The target is a PilZ domain-containing protein from Pseudoalteromonas.

Target sequence: MIHEDKRRFMRMMVNAQAELTVSQSGEKIVGVCQDLSATGLSVEIDSPLEVGELTTVFINSKSATIPPFNANAKVVRCTSTEDSSDAYIIGLEIVQIN

Starting minibinder sequence: MFKIIKEDIDELEEILENAGNEEKYRDVRRKLKKLRKIAESMEETEEAFLALVIMLVKIGKELKKLINQ

Here is the predicted structure of the unmutated complex.
Amino acid sequence: MIHEDKRRFMRMMVNAQAELTVSQSGEKIVGVCQDLSATGLSVEIDSPLEVGELTTVFINSKSATIPPFNANAKVVRCTSTEDSSDAYIIGLEIVQIN
Amino acid sequence: MFKIIKEDIDELEEILENAGNEEKYRDVRRKLKKLRKIAESMEETEEAFLALVIMLVKIGKELKKLINQ
């Protein structure tokens, strides 16, 4: 099976607190990052975002030696969860890692 | 848990080997070598895994940018 491109930069399952800042409004939203890759991440939060919204994402590793994840990302997907009408999975495309 | 990290490091090293030994890749090679040493020495905890994932993702993005230039 040829899967060089399919396996490159695989999305890794994490369970980590993430802080989103919506660029237009400055609103800060805390949620849970469910997976992370070089190209994108998904975050569960308690409010919806519009597709196309620009955000800044912060994930602290709590490591003294590894800096936190800080990136500019664009909302590409927003899906409500079946378990709660107040929970949303936000798909984010990473524009730049800072 | 760290098996997945080491497999991704192996994949990035293969990409770098195929890209050649150009000066623009020097920093990414150094960071990746350091990441492997950290992954081999750290105790396997969830905090360590997240830290390694963050570092791996940063290196992967930097490499992808260099290849696409």
């Amino acid at each position: 099976m040829i899967h060089e491109d399919k396996r490159r930069f695989m999305r890794m399952m994490v369970n980590a607190q993430a802080e989103l800042t919506v660029s237009q409004s400055g609103e800060k939203i805390v949620g849970v990052c469910q997976d992370l890759s070089a190209t994108g991440l998904s975050v569960e939060i308690d409010s919806p975002l519009e597709v196309g919204e620009l955000t800044t994402v912060f994930i602290n590793s709590k490591s003294a030696t590894i800096p936190p994840f800080n990136a500019n990302a664009k909302v590409v997907r927003c899906t409500s969860t079946e378990d709660s009408s107040d929970a949303y999975i936000i798909g984010l495309e990473i524009v730049q890692i800072n | 848990m760290f098996k997945i990290i080491k497999e991704d490091i192996d994949e990035l090293e293969e990409i770098l080997e195929n890209a050649g030994n150009e000066e623009k890749y020097r920093d990414v090679r150094r960071k990746l070598k350091k990441l492997r040493k950290i992954a081999e020495s750290m105790e396997e905890t969830e905090e360590a895994f997240l830290a390694l994932v963050i570092m791996l993702v940063k290196i992967g993005k930097e490499l992808k940018k260099l290849i696409n230039q």

Nothing here is measured: all structures and outcomes are computed predictions.

The first mutant is Leu50→Phe/Met55→Tyr, both in the binder's third helix. Leu50 rests against target Val14, Ala16, Ile59 and Ser61, and Met55 against target Ile66. Predicted binding is weaker than for the starting design, and the complex has no reliable placement. The two aromatic rings may be hard to accommodate, but their effects cannot be separated.

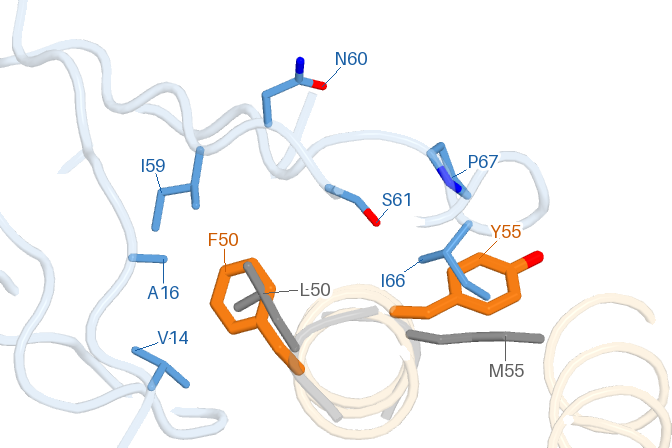
Leu50→Phe/Met55→Tyr near target Val14, Ile59 and Ile66, with old side chains gray, new ones orange and target residues blue. These views use one predicted model apiece and draw its polar contacts as dashes; the discussion ignores those that don't recur across predictions.

In Ile5→Thr/Glu47→Gly, the binder's first-helix Ile5 lies on target Met12, while third-helix Glu47 only grazes target Ser61. With these edits, modelled binding appears diminished, and the binder's position becomes uncertain. Threonine offers less hydrophobic surface and glycine tends to loosen a helix, so either could be responsible.

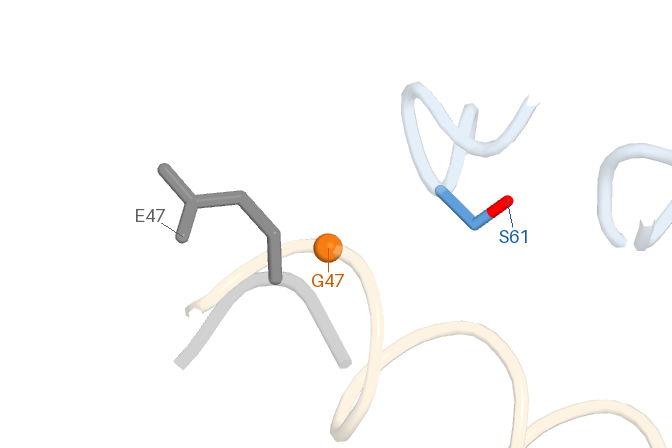
Glu47→Gly, overlaid on the earlier design's pose, beside target Ser61.

Ile15→Asp/Ala51→Leu changes a first-helix residue with no consistent target contact and a third-helix alanine that sits against target Ile66. Should the pair be adopted, the target is expected to be held more weakly. No dependable binding arrangement emerges. Leucine may crowd the space beside Ile66, although aspartate, a poor helix former, could also contribute.

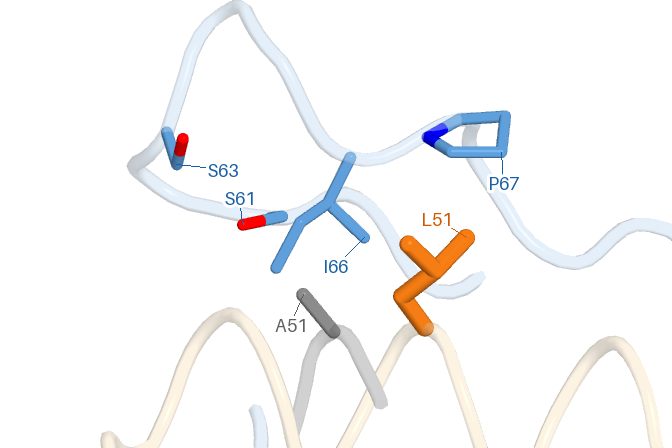
Ala51→Leu among target Ser61, Ser63, Ile66 and Pro67.

Glu11→Asp shortens an acidic side chain on the binder's first helix, where it leans on target Arg7. After this edit, predicted binding remains comparable, and the starting design stays the best so far. Asp11 makes no lasting target contact, and binder Leu56 slips off target Met12. Neither lost contact seems essential.

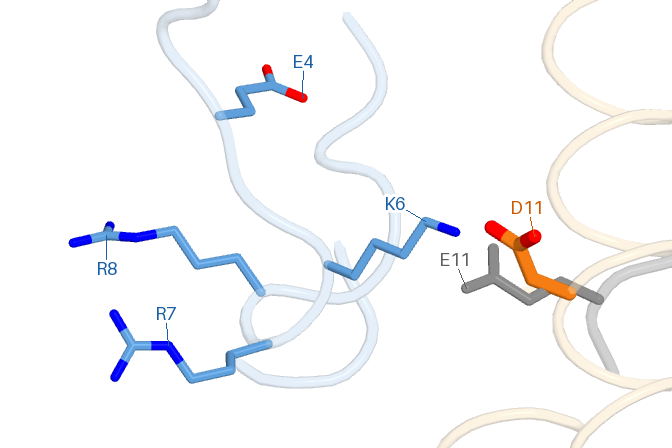
Glu11→Asp near target Glu4, Lys6, Arg7 and Arg8.

Leu50→Lys/Leu56→Phe replaces two third-helix leucines, the first in the target patch around Val14, Ala16 and Ile59, the second on target Met12. Together the edits are computed to hurt binding, leaving no trustworthy pose. Placing a charge against a largely nonpolar patch is a plausible cost, though the added bulk at 56 may matter too.

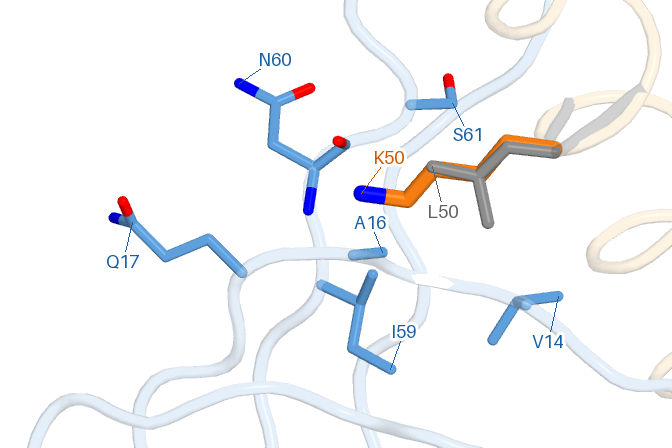
Leu50→Lys, superimposed on the earlier design's pose, facing target Val14, Ala16, Ile59 and Ser61.

Leu56→Pro/Lys64→Thr alters the same helix, where Leu56 meets target Met12 and Lys64 just brushes target Thr39. This mutant shows reduced predicted binding, and its docking is unresolved. Proline lacks the backbone NH that a helix needs for hydrogen bonding, so it may distort the main contact helix. The threonine's share is unknown.

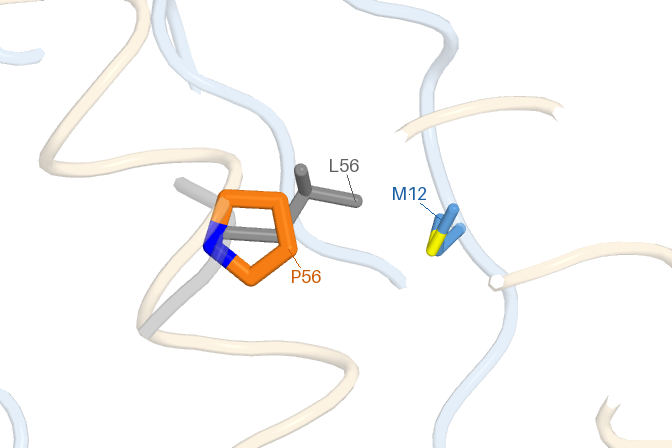
Leu56→Pro, placed on the earlier design's pose, next to target Met12.

Val57→Leu enlarges a residue midway along the binder's third helix, nestled against target Leu36 and Ser37. Predicted binding is weakened relative to the best design so far, with no reliable placement. Because this edit stands alone and keeps the side chain hydrophobic, the likely problem is fit: leucine reaches farther and branches at a different point from valine.

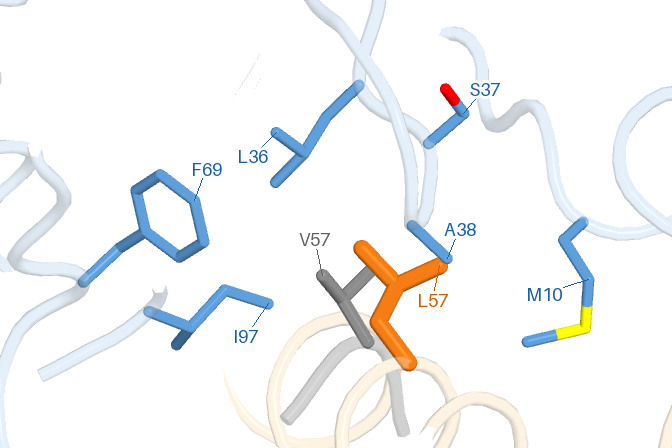
Val57→Leu near target Leu36, Ser37, Ala38 and Phe69.

Ala51→Ile puts a branched side chain where the binder's alanine meets target Ile66. In its presence, modelled binding appears diminished, and the binder again finds no settled position. This single edit suggests that there is little spare room here, consistent with the earlier mutant carrying leucine at 51.

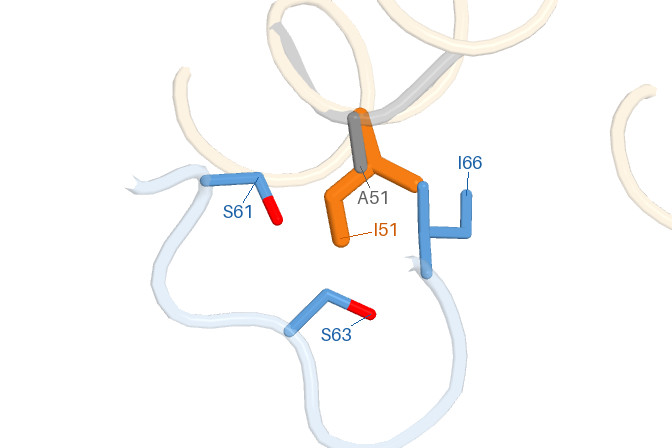
Ala51→Ile, overlaid on the earlier design's pose, near target Ser61, Ser63 and Ile66.

Lys37→Arg/Lys61→Phe changes two binder lysines. Lys37, in the second helix, has no regular target contact; Lys61, in the third, lies against target Ala38 and Ile97 and hydrogen-bonds to the backbone of target Ile94. With both adopted, the target is predicted to be held much more tightly, and this becomes the best design so far.

Phe61 gives up the hydrogen bond but spreads across target Ile94, Val95, Gln96 and Ile97. Binder Lys65 gains a hydrogen bond to target Gln96, while binder Ile5 and Leu56 leave target Met12. Arg37 still makes no steady contact. A ring covering this largely hydrophobic strand is a reasonable explanation, but the two edits are not tested apart.

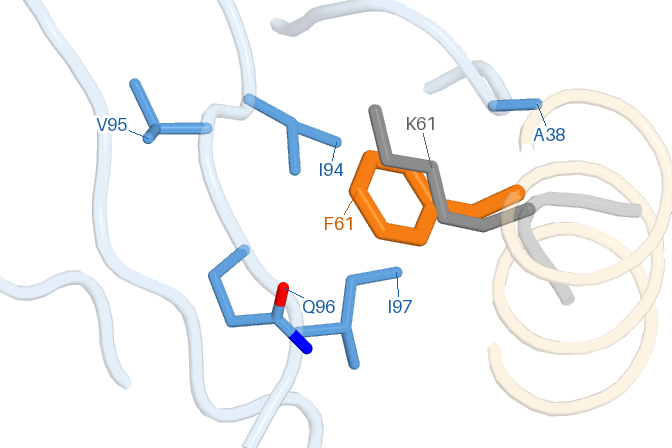
Lys61→Phe beside target Ala38 and the stretch from Ile94 to Ile97.

Phe61→His exchanges the binder's new ring, lying along target Ile94 to Ile97, for a smaller, polar one. Computed binding remains comparable, and phenylalanine is retained. His61 keeps contact with target Ile94 and Ile97 and hydrogen-bonds to the backbone of target Ala38. That bond may offset the reduced coverage, suggesting that either ring suits the site.

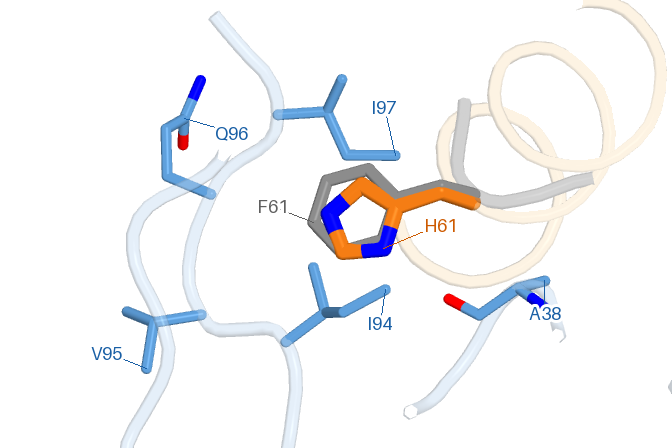
Phe61→His near target Ala38, Ile94 and Ile97.

Leu50→Phe/Val57→Ala enlarges one third-helix residue and trims another. In the best design so far, Leu50 touches target Val14, Ala16 and Ser61, and Val57 touches target Leu36 and Ser37. The combination is predicted to hurt binding severely. Phe50 adds target Ile59, and binder Ile5 and Leu56 return to target Met12, but Ala57 reaches only Leu36. Alanine may leave a gap, or the ring may fit poorly despite its extra contact.

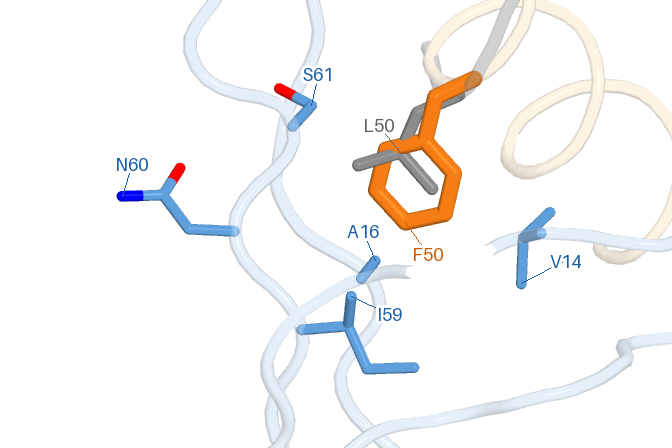
Leu50→Phe against target Val14, Ala16, Ile59 and Ser61.

Gly60→Glu adds a side chain at a third-helix position that scarcely reaches target Phe9 and Ala38. The mutant shows improved predicted binding and is carried forward. Glu60 forms a salt bridge with target Arg7 and rests on target Phe9, while binder Phe61 picks up target Ala38. Glutamate probably helps by filling unused space near a positive charge, and it also favors a helix more than glycine does.

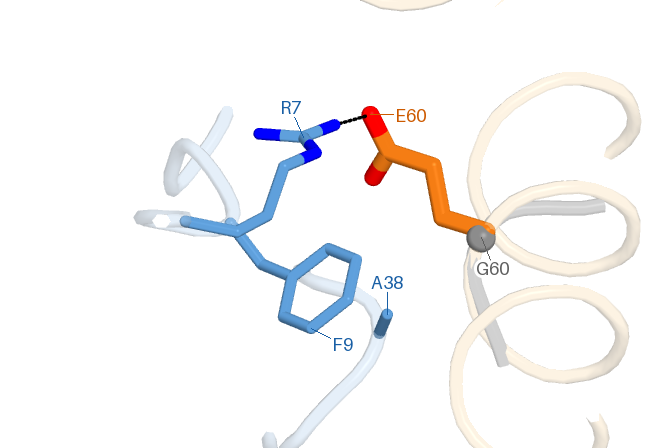
Gly60→Glu with target Arg7, Phe9 and Ala38.

In Asp8→Trp/Val57→Ile, the binder's first-helix Asp8 starts out salt-bridged to target Arg7 and touching target Met10 and Met12, while Val57 sits on target Leu36 and Ser37. Predicted binding is weakened relative to the best design so far.

Trp8 keeps both methionines but loses the salt bridge, and Ile57 keeps valine's partners. Nearby, binder Val53 loses target Val14 and Leu36, binder Leu50 trades target Ile59 for Ser61, and binder Glu60 gains target Ala38. The missing charge pair could explain the decline, as could a larger residue at 57 nudging the helix.

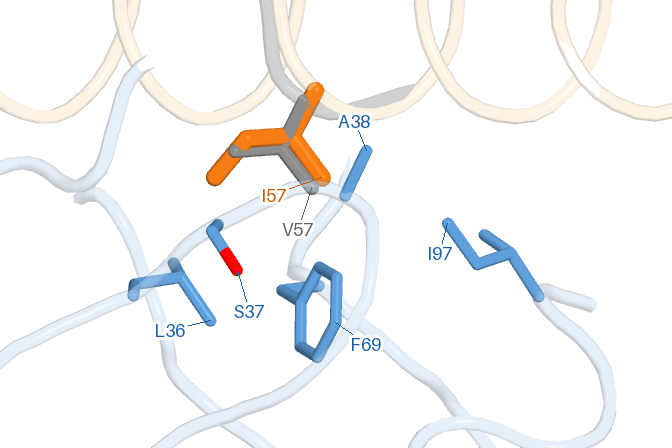
Val57→Ile near target Leu36, Ser37, Phe69 and Ile97.

Ile15→Glu/Met55→Phe involves both contact helices: binder Ile15 now leans on target Arg7, and Met55 on target Ile66. With the pair present, modelled binding appears enhanced, making this the best design so far. Glu15 lies against target Arg8 and forms a salt bridge with it, Phe55 stays on Ile66, and binder Leu16 gains target Ile2. An acid suits this basic segment and a ring suits the isoleucine, so either edit or both may account for the gain.

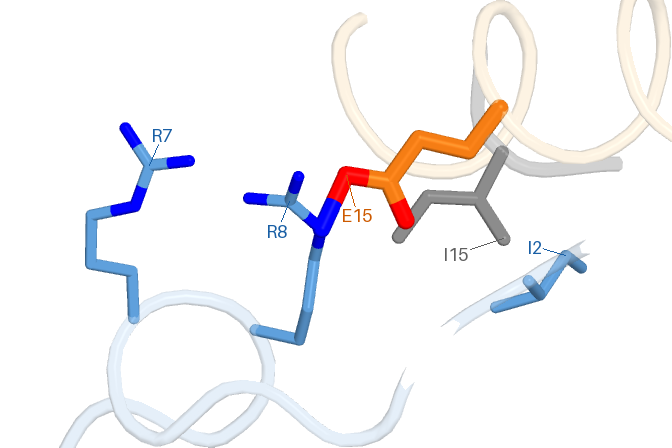
Ile15→Glu near target Ile2, Arg7 and Arg8.

Glu22→Pro/Val53→Ala changes a second-helix glutamate with no stable target contact and a third-helix valine set among target Met12, Val14 and Leu36. Should these edits be adopted, the target is expected to be held far more weakly. No credible pose remains. Trimming valine probably removes central hydrophobic packing, though the proline could also disturb the binder's fold.

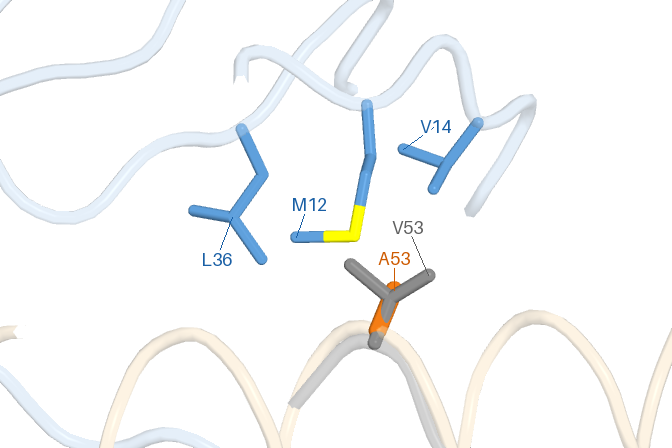
Val53→Ala among target Met12, Val14 and Leu36.

Ala51→Ser/Lys65→Glu edits the binder's third helix, where Ala51 abuts target Ile66 and Lys65 now only skims target Gln96. Afterwards, predicted binding remains comparable, and neither edit is kept. Ser51 preserves the Ile66 contact, while Glu65 has no persistent partner. Alongside the leucine and isoleucine mutants, this suggests that small size matters more than polarity at 51.

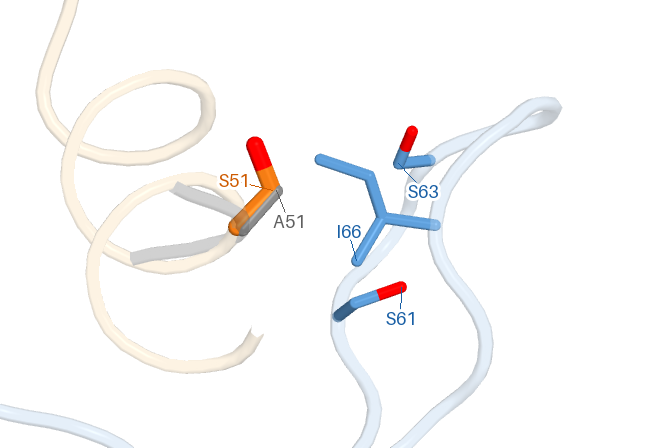
Ala51→Ser near target Ser61, Ser63 and Ile66.

In Leu50→Phe/Lys64→Pro, the outgoing leucine touches target Val14, Ala16 and Ile59, and the lysine now lies on target Phe9 and Thr39. The edits are computed to hurt binding greatly. Phe50 keeps the same partners, but Pro64 loses both of lysine's. Binder Asp8 also leaves target Met12, and binder Leu16 and Tyr25 leave target Ile2. Proline probably disrupts the end of the third helix, although Phe50, present in other weakened mutants too, may share the blame.

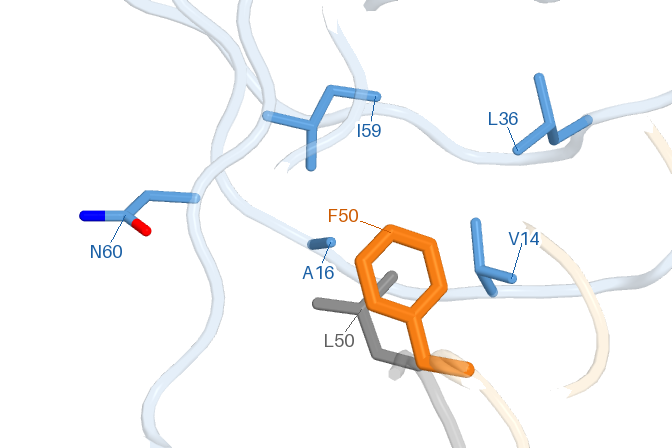
Leu50→Phe beside target Val14, Ala16, Leu36 and Ile59.

Glu15→Tyr/Ile38→Leu replaces the binder glutamate paired with target Arg8 and a second-helix isoleucine that makes no sustained target contact. The mutant shows essentially unchanged predicted binding and is not adopted. Tyr15 has no steady partner, and binder Leu16, Ala19 and Tyr25 all lose target Ile2, while Leu38 reaches target Thr65 and Ile66. The new packing may offset the losses, or the contacts near the target's N-terminus may contribute little.

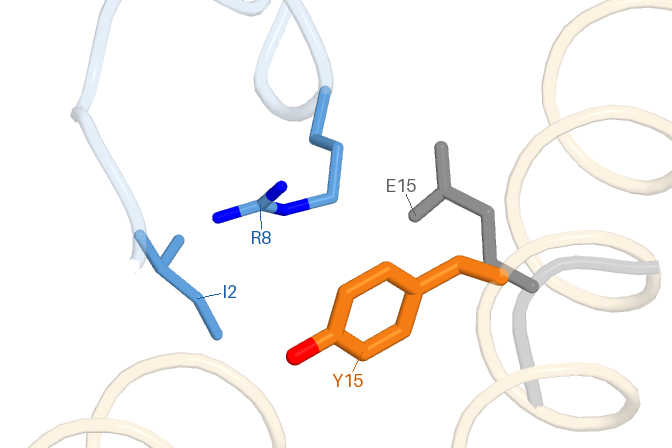
Glu15→Tyr near target Ile2 and Arg8.

The best design overall combines Ile15→Glu/Lys37→Arg/Met55→Phe/Gly60→Glu/Lys61→Phe. Its interface is modelled with confidence, and its predicted binding is far better than that of the starting design.

Final sequence: MFKIIKEDIDELEEELENAGNEEKYRDVRRKLKKLRRIAESMEETEEAFLALVIFLVKIEFELKKLINQ

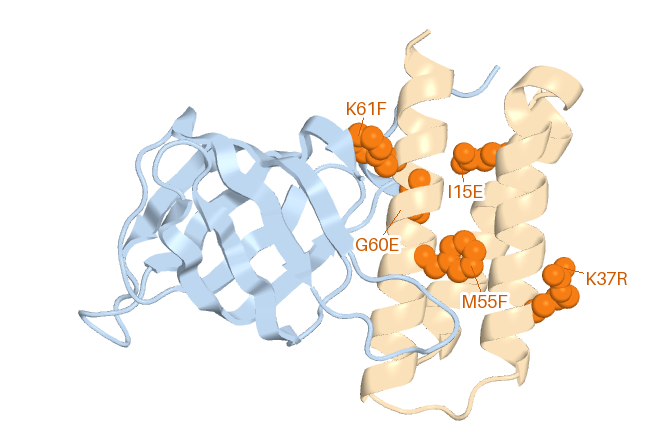
The final complex, with the target pale blue, the binder pale orange and side chains that differ from the start shown as orange spheres.

The predictions favor an unbroken third helix with closely fitted hydrophobic side chains. Binder Leu50 covers target Val14, Ala16 and Ile59; Val53 meets target Met12, Val14 and Leu36; and Val57 sits on target Leu36 and Ser37. Every mutant altering one of these three fares worse, though only Val57→Leu is tested alone. Beside target Ile66, binder position 51 appears to need a small residue, alanine or serine, while 55 accepts phenylalanine. Binder Ile54 and Lys58, never varied, extend this face to target Phe69 and Ile97.

Farther along, the models favor a ring at binder position 61, phenylalanine or histidine, against target Ile94 and Ile97, and glutamate over glycine at 60. Glu60 still rests on target Phe9 in the final complex, but its salt bridge to Arg7 does not persist. On the first helix, Glu15 complements target Arg8, though that pairing appears replaceable.

The predictions argue against bulk at binder position 51 and leucine at 57. Less directly, since the evidence comes from paired edits, they disfavor lysine or phenylalanine at 50, alanine at 53 or 57, and proline within the third helix.